# Shaping a nanobody against ribosomal protein bS16

The target is small ribosomal subunit protein bS16, from the Terrabacteria group.

Target sequence: MAVKLRLKRIGGRQKPFYRIVAADSRSPRDGKFIEMIGTYNPVKGKDEINIDEEKALKWLNNGAEVTDTVRNIFSRKGIMEKYANSKTKASKKEVKKD

Starting nanobody, numbered sequentially along the chain: QVQLQESGGGLVQAGGSLRLSCAASGNISIDLLMGWYRQAPGKEREFVAAIFLNGGTLYADSVKGRFTISRDNAKNTVYLQMNSLKPEDTAVYYCASDDGDYWGQGTQVTVSS

Here is the predicted structure of the unmutated complex.
């Protein structure tokens, strides 16, 4: 089963909000999803991002594909950096920061 | 059916500006995430920018500060204002919806040095 991390719109036209969800890559964009990872409210100049980082990293570590918009949002919250660092930490870590 | 049509590409000198347009038809315009992607010869397609219904935007780091995505919901049209163009921006630019579920045919942008 291939899993994709993608945005799912849940608000109406007046106040559209998005869930960040893990879904089977074969599922329609409006279909069922496996797990909610967070929310994204794209307000001009003041967008709001709420992510369960543990869930996000779990799915990344499990090899989930990530849409470009979700990747961009994760990068803005430092999640992609943490994911990349976790993949290389086991091999080498010489300096630790507080 | 969803239809996306790009326009506004062309040849421009480095440092110049272009404005790309993407007209959308069908059921995608009001409720959809719209975006721009580009593909240079021999390279993979890369994300450029995205805009949400409420006007929120996302940009690739390589274009941040130089490109501006906008939308006119009444005209069902998305724009990409490209300023301070560099030869590295040379590519076919594609309009897309729903994280790439629907794609336009592309418009060529060539930036000469």
């Amino acid at each position: 089963m291939a899993v994709k991390l993608r945005l799912k719109r849940i608000g109406g036209r007046q106040k559209p909000f998005y869930r960040i969800v893990a879904a089977d890559s074969r599922s329609p964009r409006d279909g069922k999803f496996i797990e909610m990872i967070g929310t994204y409210n794209p307000v001009k100049g003041k967008d709001e991002i709420n992510i369960d980082e543990e869930k996000a990293l779990k799915w990344l570590n499990n090899g989930a594909e990530v849409t470009d918009t979700v990747r961009n949002i994760f990068s803005r919250k430092g999640i992609m950096e943490k994911y990349a660092n976790s993949k290389t930490k086991a091999s080498k870590k010489e300096v630790k920061k507080d | 059916q969803v239809q996306l049509q790009e326009s506004g590409g062309g040849l421009v000198q480095a440092g110049g500006s272009l404005r790309l347009s993407c007209a959308a038809s069908g059921n995608i315009s009001i409720d959809l995430l719209m975006g721009w992607y580009r593909q240079a010869p021999g390279k993979e397609r890369e994300f450029v920018a995205a805009i949400f219904l409420n006007g929120g935007t996302l940009y690739a780091d390589s274009v941040k500060g130089r490109f501006t995505i906008s939308r006119d919901n009444a005209k069902n049209t998305v724009y990409l204002q490209m300023n301070s163009l560099k030869p590295e921006d040379t590519a076919v630019y594609y309009c897309a919806s729903d994280d790439g579920d629907y794609w336009g045919q592309g418009t060529q942008v060539t930036v000469s040095s």

All structures and effects on binding here come from computer prediction, not laboratory measurement.

## The binder's loops and the target's strands and helix

With Y59R in CDR2, does the binder become less sticky toward the target? No, it is predicted to be about equally sticky. Both residues hydrogen-bond to target N72 through their backbone, which probably makes this side-chain change harmless. The starting design remains the baseline.

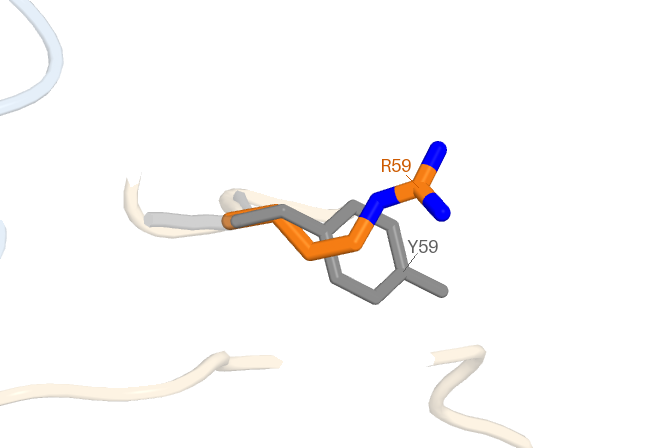
Y59R, with no target residue near enough to draw; close-ups show old side chains in gray, new ones in orange and target residues in blue. Each close-up shows one of several predicted models, with close polar atoms joined by dashes; a bond that most other predictions lack is treated as absent in the text.

Do I30Y and D31R in CDR1, with F52R in CDR2, reduce binding? Yes, predicted binding falls sharply, and no reliable pose emerges. I30 has no steady contact in the baseline, but D31 forms a salt bridge with target R9, and F52 nestles against target L7, Y18, Y40 and P42. Arginine could repel the first site and suit the largely nonpolar second one poorly.

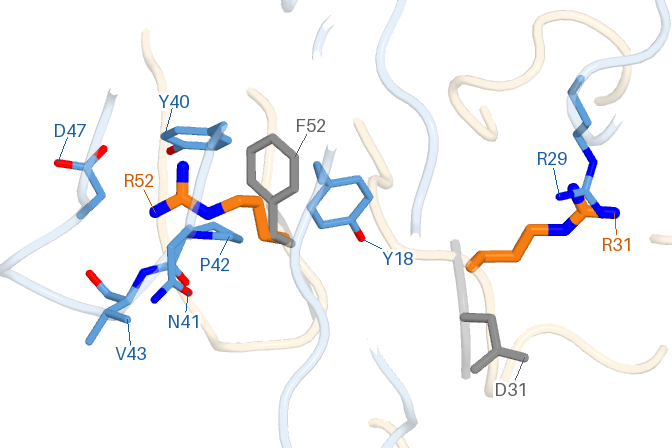
F52R and D31R, overlaid on the earlier pose, near target Y18, R29, Y40 and P42.

Could F52M, with D99Y and D101A in CDR3, boost affinity? No, it likely drops steeply, and the model cannot place the binder with confidence. The swaps remove the F52 ring and the D99 side chain, which hydrogen-bonds to target T67 and T69, while D101 only grazes target R29. Either of the first two losses might matter.

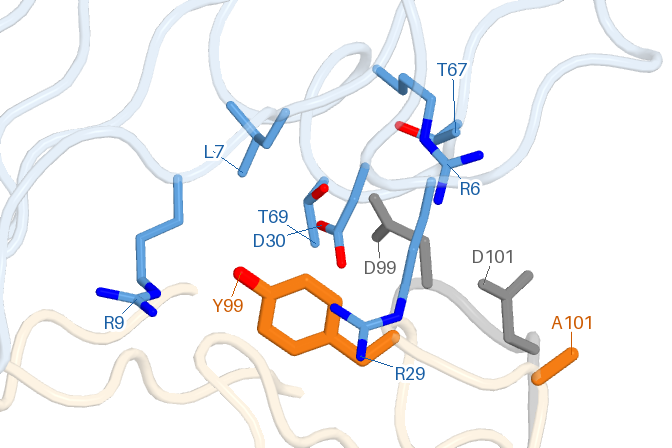
D99Y and D101A, overlaid on the earlier pose, near target R29, T67 and T69.

Is the binder less sticky with L58F, Y59F and D99N? Yes, far less by prediction, with no dependable pose. In the baseline, L58 fits against the target's helix at T69, N72, I73 and R76, where a ring may be too bulky. Position 99 also loses its charge and position 59 its hydroxyl, so the cause stays open.

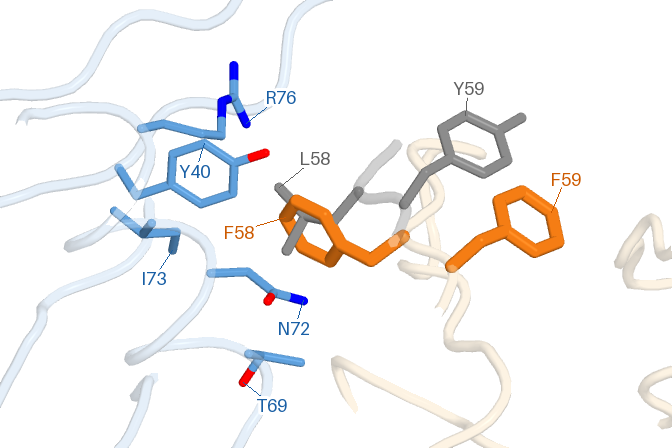
L58F and Y59F beside target T69, N72, I73 and R76.

Do I30L and Y59F reduce binding? Yes, the model expects weaker binding and leaves the pose uncertain. The contacts do not explain this: I30 has no steady partner, and Y59 reaches target N72 through its backbone. Even conservative swaps need checking.

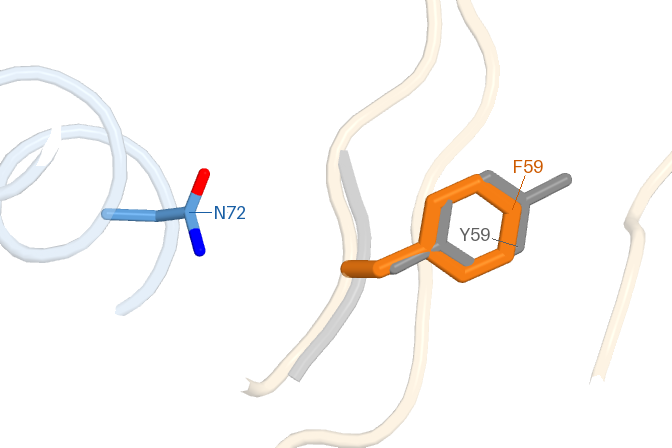
Y59F beside target N72.

## The surface around target Y18 and P16

Could L33F in CDR1 boost affinity? Yes, it likely does. Leucine touches only target T69, whereas phenylalanine also reaches target L7 and Y18. The larger ring appears to extend the nonpolar contact that F52 already makes with those two residues. This trial gives us a new baseline.

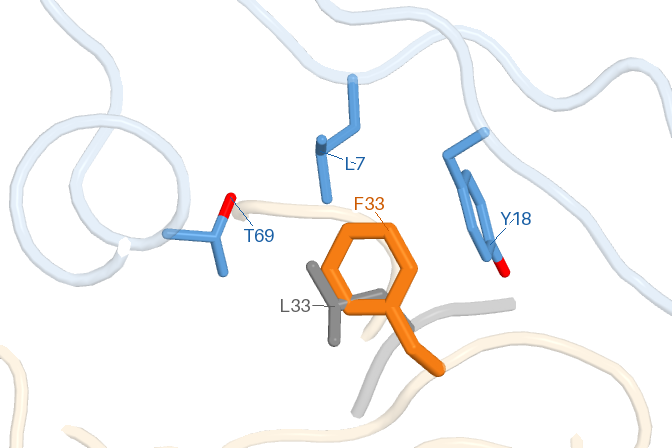
L33F among target L7, Y18 and T69.

Does L53Y in CDR2 make the binder less sticky? Yes, the predicted loss is large. Leucine and tyrosine both rest on target P16, so the ring gains no new partner, but the contacts offer no clear reason for such a fall. The baseline keeps L53.

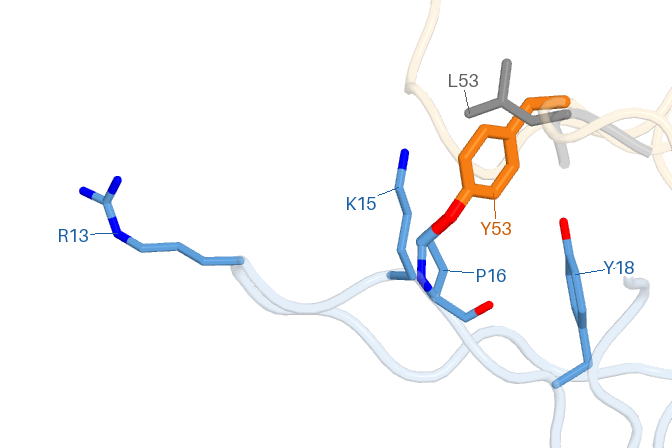
L53Y near target R13, K15, P16 and Y18.

Do F33P and Y59W reduce binding? Yes, computed binding weakens. W59 keeps the backbone bond to target N72, but P33 touches only target T69, giving up L7 and Y18. Other contacts rearrange, and binder D98 loses its salt bridge to target R29. The missing ring is a plausible cause, though this trial does not isolate it.

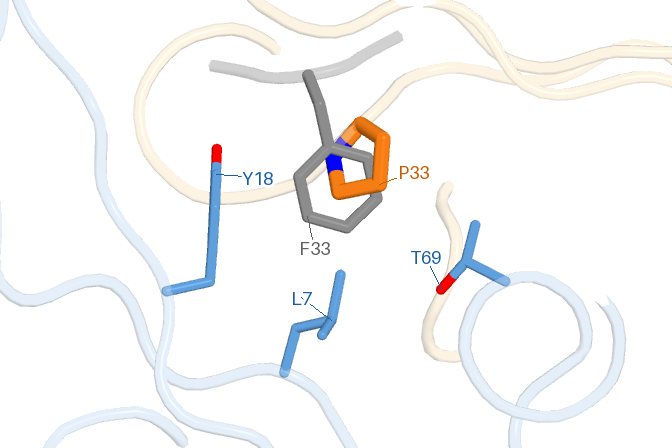
F33P beside target L7, Y18 and T69.

## The target's arginines

Could D98H and D101T in CDR3 boost affinity? No, it likely falls a long way, and no trustworthy pose remains. In the baseline, D98 pairs with target R29, and D101 lies at the edge of target R6 and R29. Removing both negative charges probably makes this loop a poorer match for a positive surface.

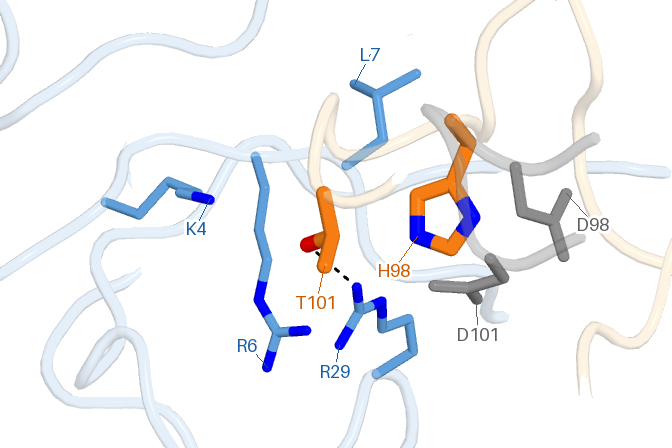
D98H and D101T near target K4, R6 and R29.

With S29D and L32D in CDR1, is the binder less sticky? No, it is predicted to be stickier. L32 only brushes target R29, while D32 hydrogen-bonds to target Y18 and lies against it. Position 29 has no steady contact before or after, though extra negative charge may suit the nearby arginines. CDR2 adjusts too, with L53 trading target P16 for R13. Both swaps join the baseline.

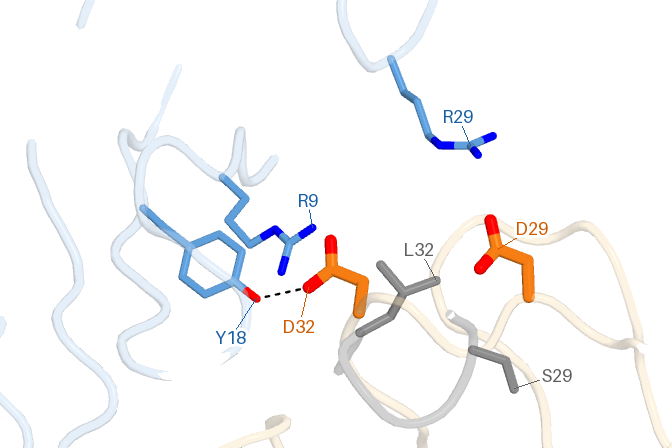
L32D and S29D near target R9, Y18 and R29.

Do D31T, L53Y and N54S reduce binding? No, they increase it in the prediction, and all three enter the baseline. The backbone hydrogen bond from position 31 moves from target R9 to R13. Y53 spreads across target R13, Q14 and P16, where leucine meets only R13. S54 preserves asparagine's contact with target P16 and its bond to the backbone of P42. L53Y fares badly in its earlier trial, so its value seems to depend on its neighbours.

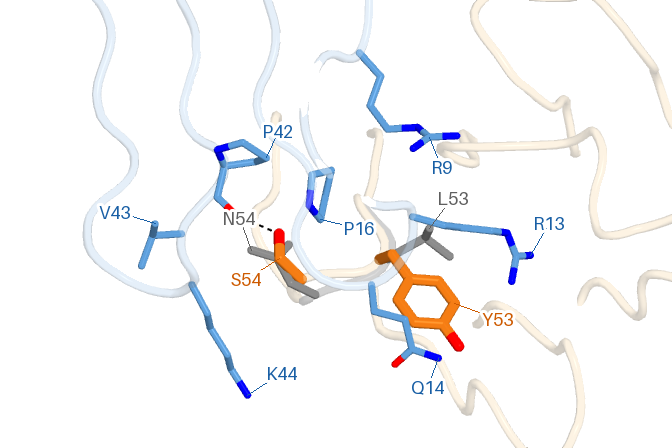
N54S and L53Y beside target R13, Q14, P16 and P42.

Could F33V, with G100D in CDR3, boost affinity? No, a large drop is expected. Valine keeps target Y18 but loses L7 and T69, and binder D32 leaves Y18 and pairs with target R13. Where glycine has no steady contact, D100 sits close to target D68. Lost packing and repulsion between like charges may both contribute.

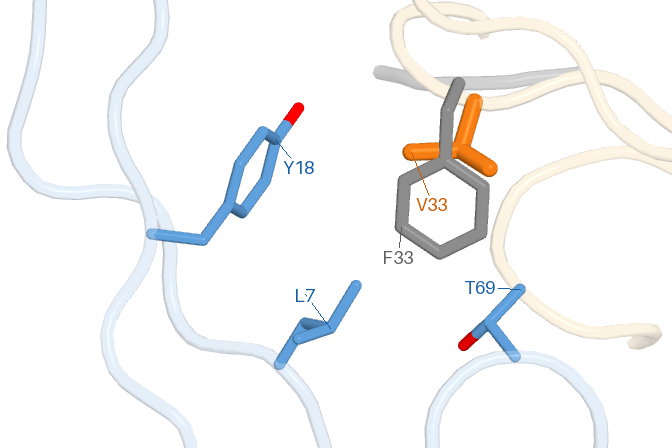
F33V beside target L7, Y18 and T69.

Do D32Y and S54N leave the binder less sticky? Yes, according to the model. Y32 lies against target R9 and R29 and makes hydrogen bonds with target Y18 and D30, but it cannot keep the salt bridge that D32 now forms with R9. N54 retains target P16 while exchanging the bond to P42 for one to K44. Charge pairing may be worth more here than bulk, though either swap could be responsible.

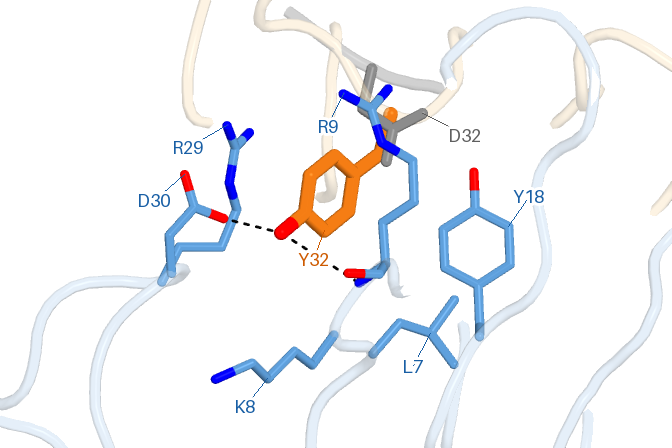
D32Y among target R9, Y18, R29 and D30.

## CDR2 and the neighbouring loops

Do S54Y and G55N reduce binding? Yes, predicted binding drops greatly. Y54 gives up the bond to target P42 and settles along Q14, K15 and P16, while N55 loses glycine's faint contact with target K44. Binder I28 and T31 also lose their backbone bonds to target R13. Larger residues in this turn may push the binder into a less favorable position.

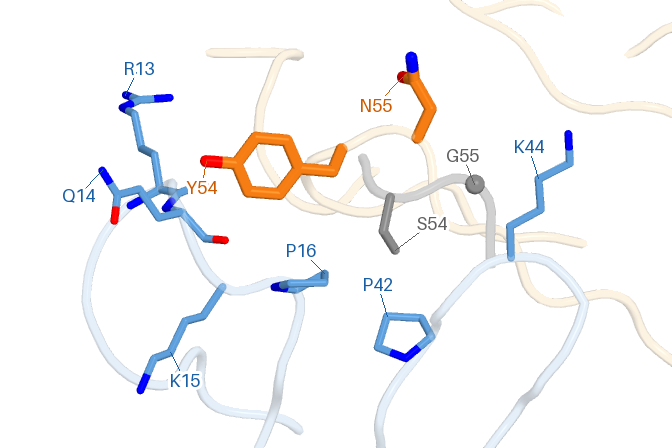
S54Y and G55N near target Q14, K15, P16, P42 and K44.

Could F33V, D98G and G100D together boost affinity? No, it likely stays about level, and the baseline stands. V33 makes only glancing contacts, position 98 just skims target R29 before and after, and D100 now grazes target T67 without the close approach to D68. Binder D29 gains a salt bridge to target R9. Only D98G separates this from the earlier F33V and G100D trial, so glycine appears to offset that loss, perhaps by letting CDR3 relax.

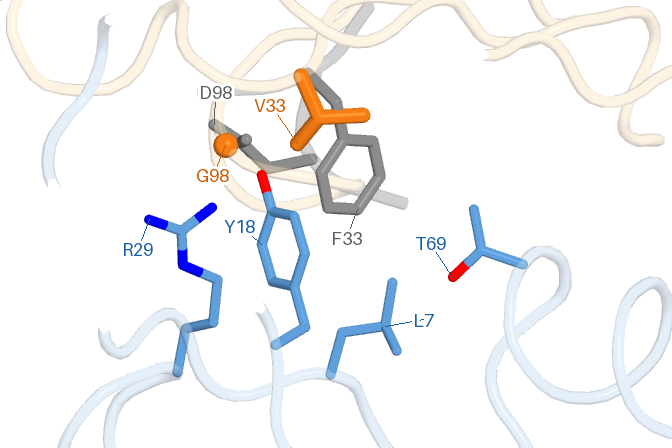
F33V and D98G near target L7, Y18, R29 and T69.

Is the binder less sticky with Y53L, G56N and D101N? Yes, much less in the prediction, and its placement becomes unreliable. Position 53 loses the ring that covers target R13, Q14 and P16. Position 56 gains a side chain beside target P42, V43 and K44, and position 101 loses the charge that now pairs with target R29. Any of these could contribute.

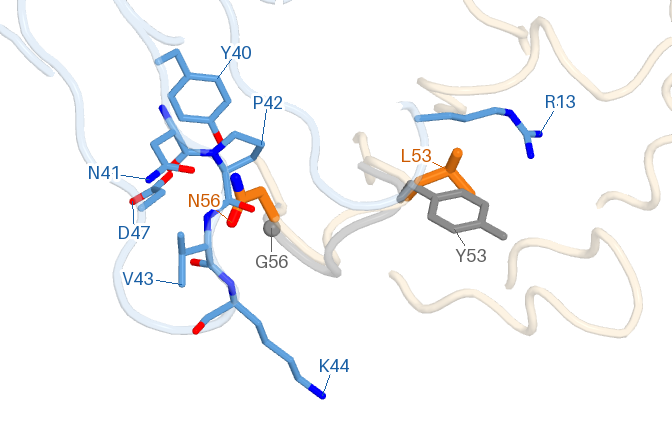
Y53L and G56N, overlaid on the earlier pose, near target R13, P42, V43 and K44.

Does F33V alone reduce binding? Yes, the model predicts that it does. Phenylalanine presses on target L7, Y18 and T69, whereas valine scarcely reaches the last two, and neighbouring D32 loses its hold on target Y18. The ring seems to fill this space and support the loop, unless other swaps compensate for its absence.

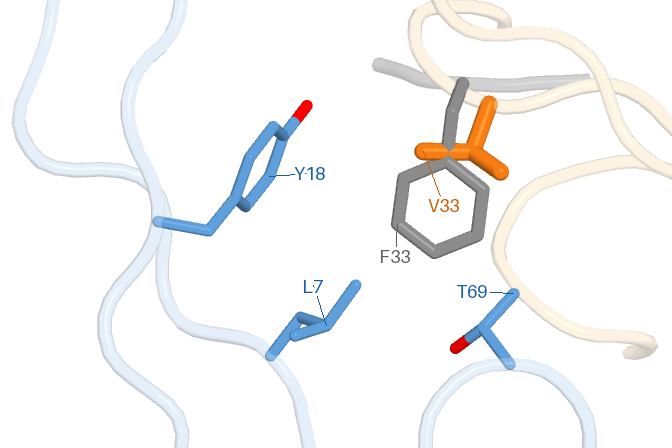
F33V on its own, beside target L7, Y18 and T69.

Could F52V boost affinity? No, it likely reduces it severely, leaving no credible pose. Valine is nonpolar too, but probably too short to span target L7, Y18, Y40 and P42 as phenylalanine does. This single swap suggests that F52 is an anchor, consistent with the earlier trials containing F52R and F52M.

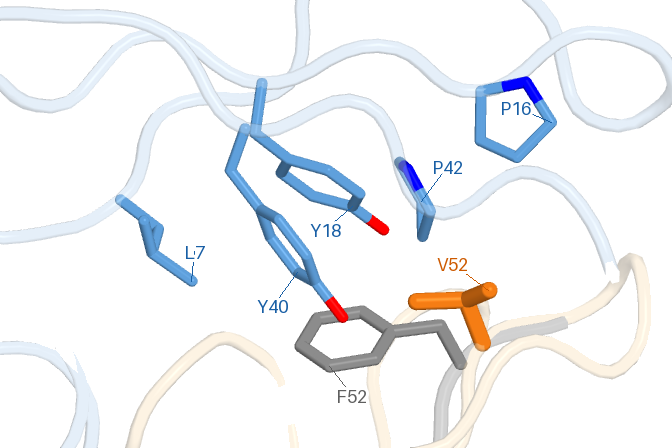
F52V among target L7, Y18, Y40 and P42.

With Y53F, does the binder become less sticky? No, it is predicted to be about as sticky as before. Phenylalanine keeps target R13 and Q14, though it loses P16, so the hydroxyl seems dispensable. The baseline keeps Y53.

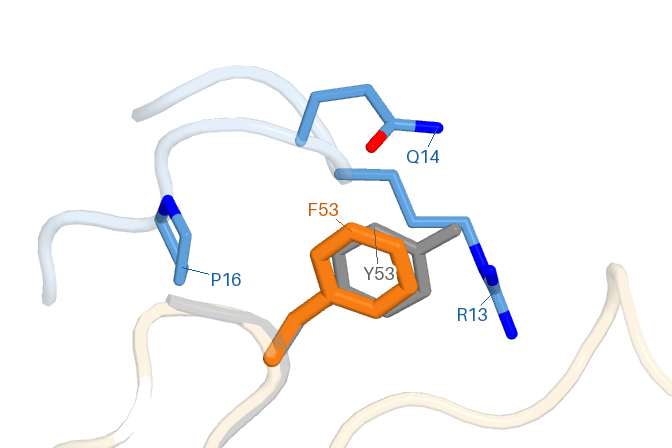
Y53F beside target R13, Q14 and P16.

## The whole interface

The best design carries S29D, D31T, L32D, L33F, L53Y and N54S. It has a confidently modelled interface and is predicted to bind far better than the starting nanobody.

Final sequence: QVQLQESGGGLVQAGGSLRLSCAASGNIDITDFMGWYRQAPGKEREFVAAIFYSGGTLYADSVKGRFTISRDNAKNTVYLQMNSLKPEDTAVYYCASDDGDYWGQGTQVTVSS

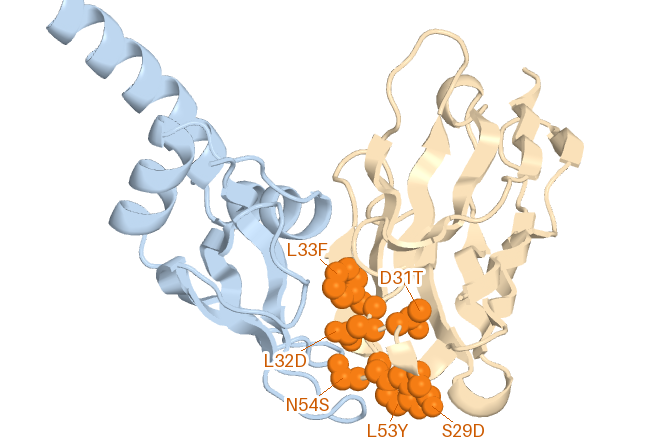
The final complex, with the target pale blue, the binder pale orange and side chains that differ from the start as orange spheres.

What does this target want from a binder? The predictions favor phenylalanine at binder positions 33 and 52, covering the patch around target L7 and Y18. Around that core they favor acidic residues facing arginines: binder D29, D32 and D101 pair with target R13, R9 and R29, respectively. Position 53 suits either tyrosine or phenylalanine once its neighbours have changed, with small residues following at 54 to 56. Against the target's helix, the favored design keeps L58 and D99, with framework Y37 and F47 resting on target D68.

The predictions generally disfavor shrinking the core rings, enlarging the CDR2 turn, stripping acids that pair with arginines, or bringing another acid close to target D68. Several of these lessons rest on grouped swaps, and the same swap can fare differently as its surroundings change.